# Editing a nanobody against the ErfK/SrfK catalytic domain

The starting design is a 123-residue nanobody: EVQLLESGGGEVQPGGSLRLSCAASGFTFSSKWMSWYRQAPGKQREWVSTISDGGITAYAESVKGRFTISRDNAKNTLYLQMSSLRAEDTAVYYCATSRRPRGGYGPPGSLYWGQGTLVTVKP

Its target is the catalytic domain of the probable L,D-transpeptidase ErfK/SrfK from Escherichia coli: KGIVVNVAEMRLYYYPPDSNTVEVFPIGIGQAGRETPRNWVTTVERKQEAPTWTPTPNTRREYAKRGESLPAFVPAGPDNPMGLYAIYIGRLYAIHGTNANFGIGLRVSQGCIRLRNDDIKYLFDNVPVGTRVQII

Structure prediction before any mutation:
Amino acid sequence: KGIVVNVAEMRLYYYPPDSNTVEVFPIGIGQAGRETPRNWVTTVERKQEAPTWTPTPNTRREYAKRGESLPAFVPAGPDNPMGLYAIYIGRLYAIHGTNANFGIGLRVSQGCIRLRNDDIKYLFDNVPVGTRVQII
Amino acid sequence: EVQLLESGGGEVQPGGSLRLSCAASGFTFSSKWMSWYRQAPGKQREWVSTISDGGITAYAESVKGRFTISRDNAKNTLYLQMSSLRAEDTAVYYCATSRRPRGGYGPPGSLYWGQGTLVTVKP
Repeated sequence: KGIVVNVAEMRLYYYPPDSNTVEVFPIGIGQAGRETPRNWVTTVERKQEAPTWTPTPNTRREYAKRGESLPAFVPAGPDNPMGLYAIYIGRLYAIHGTNANFGIGLRVSQGCIRLRNDDIKYLFDNVPVGTRVQII
Repeated sequence: EVQLLESGGGEVQPGGSLRLSCAASGFTFSSKWMSWYRQAPGKQREWVSTISDGGITAYAESVKGRFTISRDNAKNTLYLQMSSLRAEDTAVYYCATSRRPRGGYGPPGSLYWGQGTLVTVKP
């Protein structure tokens, strides 16, 4: 039971602990070369409503190439690309929402997993800290 | 032209309540995420709450349980119901939305802002 993220399929599977069902969600993954680690088993370490974001130096350089300057710290809010909810799974990776409907963008860290906002809200409300997460 | 006009601020005793409104025009209100921010004297502007186009809400920890964001898409109006007000809630409150037509993308700071409404909670 727990969460399985299939990067090749771009799908997240949630297996609720008190049910024989599986729930399937479409996901987004970061830019090419910014991969979620494969064959990785971890757990939900913490959950955060209204996450903040500290862009990596690489992300800040990518924005600078477009003529845009990112701050070193992005407070919570609607212009934060993590959206309204985040589930942290270790090594600074997260399953999170988004503030955008399309794929130009900022990634909060390498290999982050984006869900539609209704989907991340559902997972946030139902997935306990400690839940097993397997990325394949 | 995008316009956001906040109202409903005023003086209130600690523990009191106020309801802020933000009248919006110049964009398709129902398709946009709407937010409240506030700025206390001498402080940086801070995020208070957001409501998505689908009605998903989120709150800063400092206001959770005391403030309620809502929207009326038929009236193009955003609301913030504030209760159990404290001295630290004293600030100018701003309505905000992204500069993009739907949802938002782009770097931080890509928001339209209203002119703000002052809320003063007496010490």

All structures and outcomes here are computed predictions, untested by experiment. Numbering runs sequentially along each chain, without an antibody scheme.

The binder's Trp33, Ser35 and Tyr37 gather around target Pro78, while its Trp33, Thr50 and Ala58 meet target Leu84. Framework Lys64 forms a salt bridge with target Glu49, and the CDR3 loop reaches target Leu70, Val74, Asp79 and Phe102.

## 1. W33Y + P101D + Y105G + S110L

This step tries four replacements, and predicted binding holds steady. Beforehand, binder Trp33 touches target Pro78, Leu84, Asn99 and Asn117, and binder Tyr105 meets target Phe102; the other two positions make little contact. The variant cannot be placed reliably, so the tie is unexplained. The starting design remains the current lead.

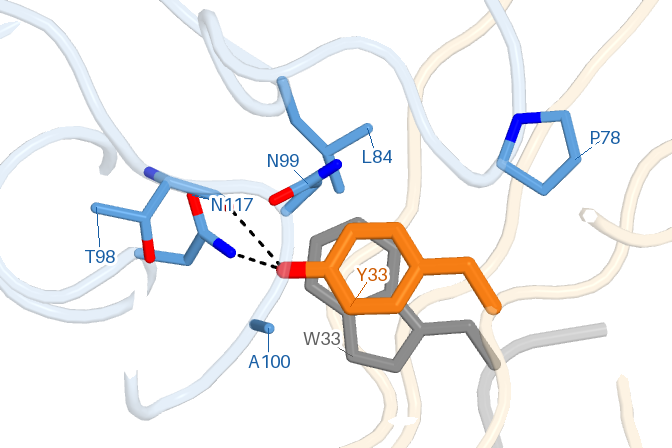
W33Y near target Pro78, Leu84 and Asn99, with the old side chain gray, the new one orange and target residues blue. The close-ups each come from a single predicted structure, whose polar contacts are dashed; the description keeps to bonds found in a majority of the models.

## 2. W33D + Y105G + P108I + L111P

With these replacements, the target is expected to find the binder a looser partner. All four original residues touch the target, including Pro108 at target Leu70 and Val74, and Leu111 at target Asp79. The new geometry is uncertain. A charge beside nonpolar target Pro78 could be costly, but no replacement is isolated.

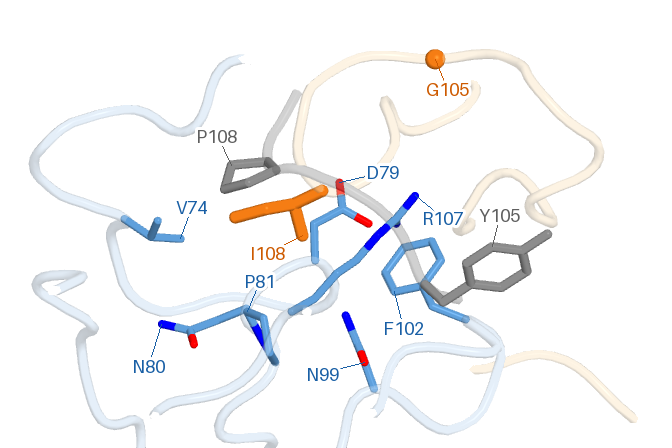
P108I and Y105G, with target Val74, Asp79 and Phe102.

## 3. S35I

For S35I, the predicted call is no difference. Binder Ser35 rests against target Pro78. Isoleucine offers more nonpolar surface, but without a dependable structure its fit is unknown, and serine stays.

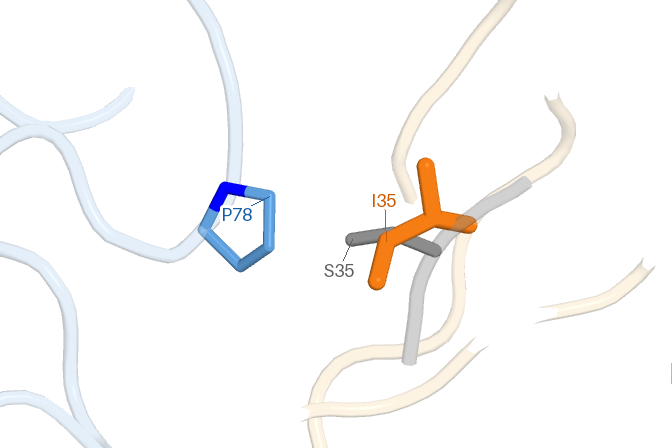
S35I beside target Pro78.

## 4. S35Y + I56Q + G103T + L111K

As for this set, the binder ends up with weaker modelled binding. Originally, its Ser35, Ile56 and Leu111 touch target Pro78, Lys121 and Asp79 respectively, while its Gly103 has no regular partner. Tyrosine may crowd the target proline, though the new contacts are unresolved and any of the four could be responsible.

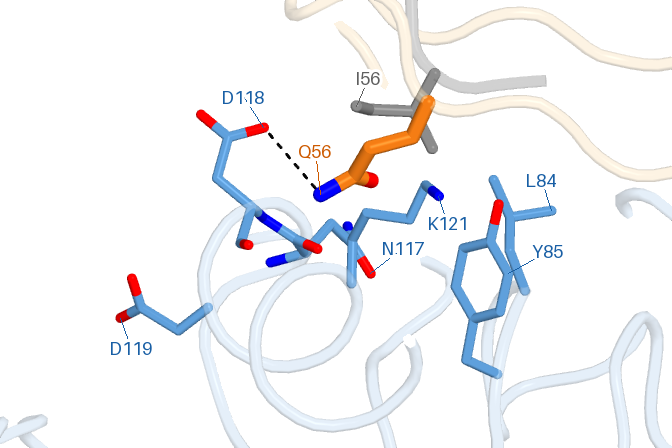
I56Q, with target Leu84, Asp118 and Lys121.

## 5. G54E + P101D

The G54E + P101D variant is likely to bind slightly more avidly than the current lead. Neither position holds a lasting contact beforehand, and Asp101 gains none. Binder Glu54 lands near target Asp118, a like charge, and binder Tyr105 leaves target Phe102. These contacts do not explain the small gain. Both replacements carry forward.

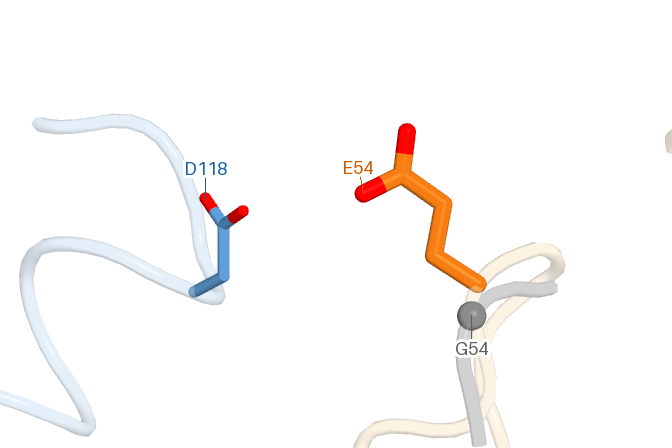
G54E beside target Asp118.

## 6. W33I

Predicted binding after W33I is tentatively unchanged. The smaller side chain keeps target Pro78 and Asn99, gives up Leu84, Thr98 and Asn117, and adds Ala100, while its backbone hydrogen-bonds to target Asn101. Binder Glu54 also gains a salt bridge with target Arg116. Gains plausibly offset losses, and the current lead keeps Trp33.

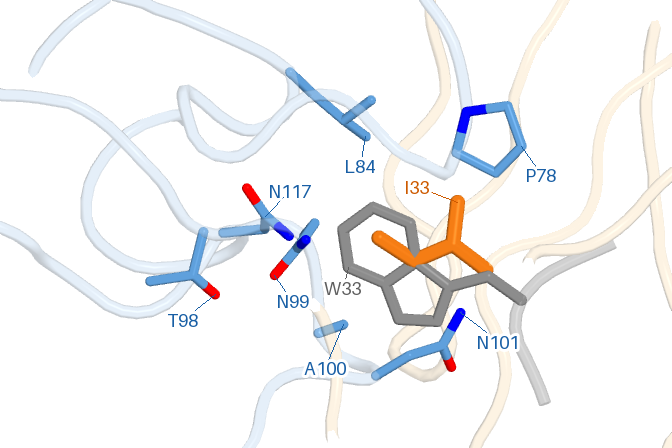
W33I among target Pro78, Leu84, Asn99 and Asn101.

## 7. I56S + A58V

This step tries I56S + A58V, and computed binding drops. Binder Ile56 lies against target Leu84, Asp118 and Lys121, whereas serine offers only a hydrogen bond to that lysine. Binder position 58 trades target Glu49 and Leu84 for Ala50 and Tyr85. The nanobody shifts, taking its Trp33 and Ser35 off target Pro78, which may account for the loss.

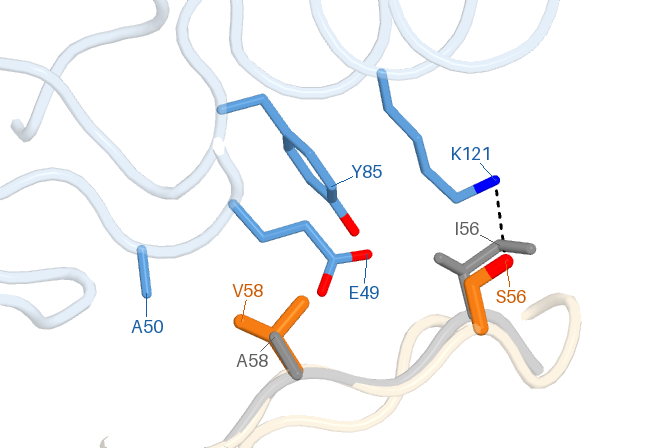
I56S + A58V with target Glu49, Ala50, Tyr85 and Lys121, the old binder overlaid on the new pose.

## 8. I56T

If I56T is introduced, the target is predicted to find the binder an essentially unchanged partner. Threonine retains target Leu84 and Lys121, adds Asn117 and hydrogen-bonds to Asp118. Being branched like isoleucine, it may preserve packing that serine cannot. Ile56 stays in the current lead.

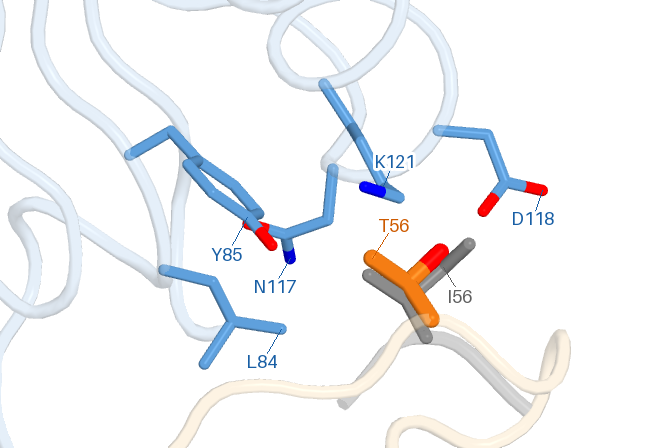
I56T among target Leu84, Asn117, Asp118 and Lys121.

## 9. W33S + A58M + G104W + Y105G

The predicted call for this combination is far worse. It removes the binder's Trp33 ring from target Pro78 and Leu84, and its Tyr105 ring from target Asn99 and Ala100. It also enlarges Ala58, already against the target, and the previously unengaged Gly104. No trustworthy arrangement emerges, so lost packing and crowding are only possible causes.

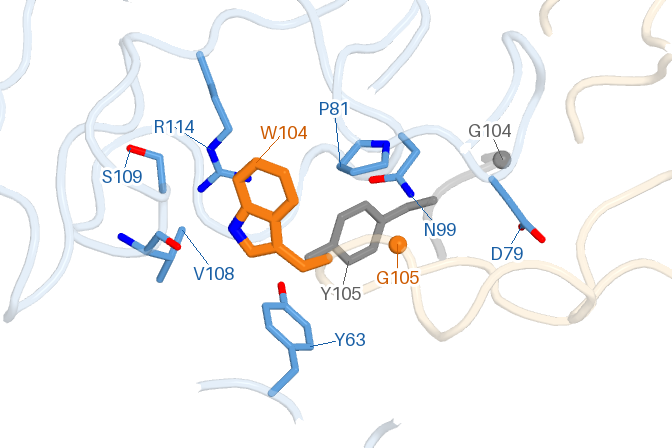
G104W and Y105G with target Tyr63, Pro81, Asn99 and Arg114, the old binder overlaid on the new pose.

## 10. G104Y

As for G104Y, the binder is modelled to bind about as well as before. Where glycine has no stable partner, tyrosine reaches target Pro81, Val108, Ser109 and Arg114. The nanobody repositions, and its Tyr105 gains hydrogen bonds. Why the added contacts bring no benefit is unclear, and Gly104 stays.

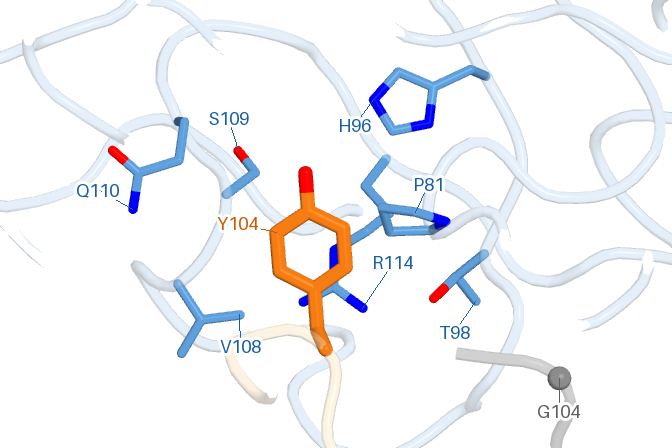
G104Y with target Pro81, Val108, Ser109 and Arg114, the old binder overlaid on the new pose.

## 11. Y105G

The Y105G variant is expected to bind more avidly than the current lead. Tyrosine lies against target Asn99 and Ala100, while glycine only grazes target Pro78 and Asn99. Binder Leu111, however, now reaches target Pro78, suggesting that CDR3 settles better without the ring. Y105G carries forward. In steps 1, 2 and 9, its companions may have masked a benefit.

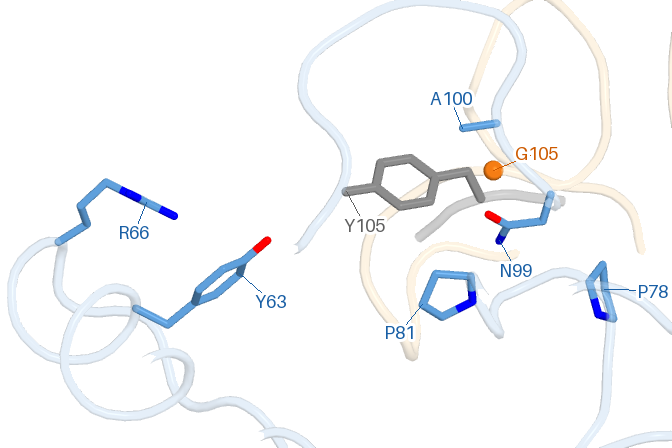
Y105G with target Pro78, Asn99 and Ala100.

## 12. W33I + S52D + I56T + A58V

Predicted binding after these four replacements is improved. Binder Ile33 keeps only target Pro78 and Asn99 from tryptophan's broad footprint. Binder Asp52 presses on target Leu84, which serine merely brushes, and hydrogen-bonds to target Asn117. Binder Thr56 keeps target Leu84 and exchanges Asp118 for Asn117 and Lys121, while binder Val58 adds target Ala50 and Tyr85.

The nanobody shifts, and its Tyr37 and Ser98 gain hydrogen bonds to the target's Ala76 backbone and Asp79 respectively. Asp52 may take over surface that tryptophan vacates, but it is never tested alone. Since W33I and I56T are individually neutral and A58V also appears in a losing pair, the gain may depend on the combination. All four carry forward.

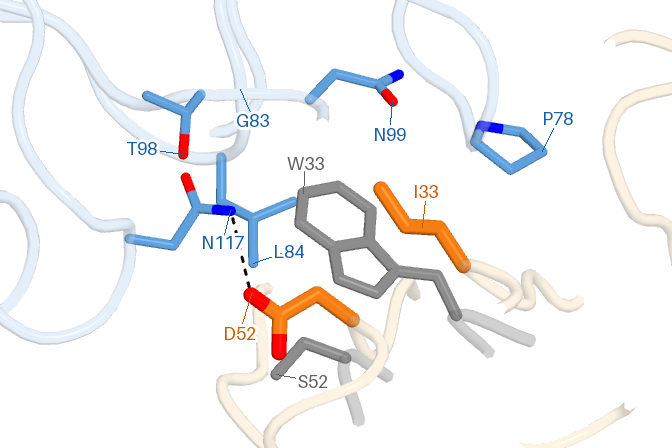
W33I and S52D among target Pro78, Leu84, Asn99 and Asn117.

## 13. E54W + V58M + D101S + G106E

This step tries four more replacements, and modelled binding drops sharply. Tryptophan cannot keep binder Glu54's salt bridge with target Arg116, and methionine may be too long for valine's place among target Glu49, Ala50, Leu84 and Tyr85. Binder Asp101 and Gly106 make only glancing contact beforehand. The variant's placement is unreliable, so both explanations are conjecture.

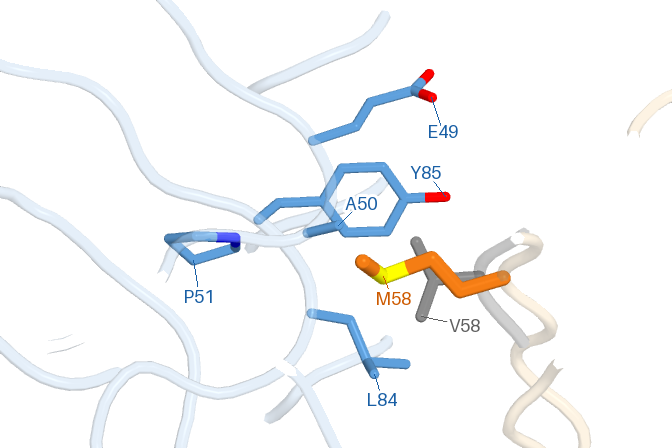
V58M with target Glu49, Ala50, Leu84 and Tyr85.

## 14. K32R + I33N + T56S + S110D

If this set is introduced, the target is predicted to find the binder a far looser partner. Binder Asn33 hydrogen-bonds to the target backbone at Pro78 and Asn99 but loses packing on the latter. Binder Ser56 bonds to target Asp118 while giving up Leu84, Asn117 and Lys121. The binder's Arg32 and Asp110 hold no lasting contact, its Tyr37 leaves target Pro78, and its Gly109 loses a bond to target Asp79. New hydrogen bonds apparently fail to repay lost packing, though the blame cannot be divided.

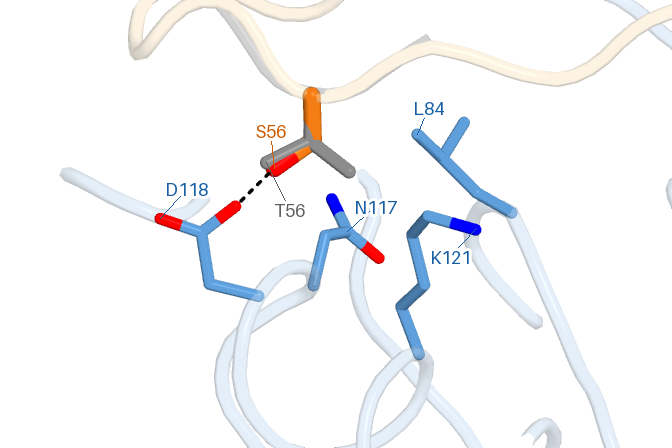
T56S among target Leu84, Asn117, Asp118 and Lys121.

## The resulting design

The best design comes from step 12 and carries W33I + S52D + G54E + I56T + A58V + P101D + Y105G. It is predicted to bind far better than the start, with moderate confidence in its interface.

Its sequence is: EVQLLESGGGEVQPGGSLRLSCAASGFTFSSKIMSWYRQAPGKQREWVSTIDDEGTTVYAESVKGRFTISRDNAKNTLYLQMSSLRAEDTAVYYCATSRRDRGGGGPPGSLYWGQGTLVTVKP

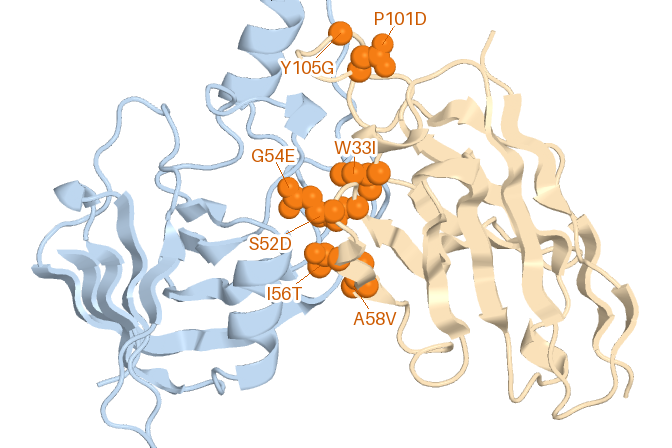
The whole final complex, with the target pale blue, the binder pale orange and side chains that differ from the start as orange spheres.

## What this target wants

The predictions favor compact packing around two nonpolar target residues. Pro78 is covered by binder Ile33, Ser35, Tyr37 and Leu111, and Leu84 by binder Thr50, Asp52, Thr56 and Val58. On the binder, position 33 suits isoleucine or an aromatic ring, 56 a branched isoleucine or threonine, and 58 alanine or, with suitable neighbors, valine. Glycine is favored over tyrosine at 105.

Polar contacts surround this core. Binder Asp52 pairs with target Asn117, binder Glu54 and Lys64 with target Arg116 and Glu49 respectively, and binder Ser98 and Gly109 with target Asp79.

The predictions disfavor designs with small polar residues at binder position 33, serine at 56, methionine at 58, or proline or lysine at 111, although each appears only alongside other replacements. Extra contacts alone do not ensure a predicted gain, and hydrogen bonds look like a poor trade for packing on target Pro78 and Leu84.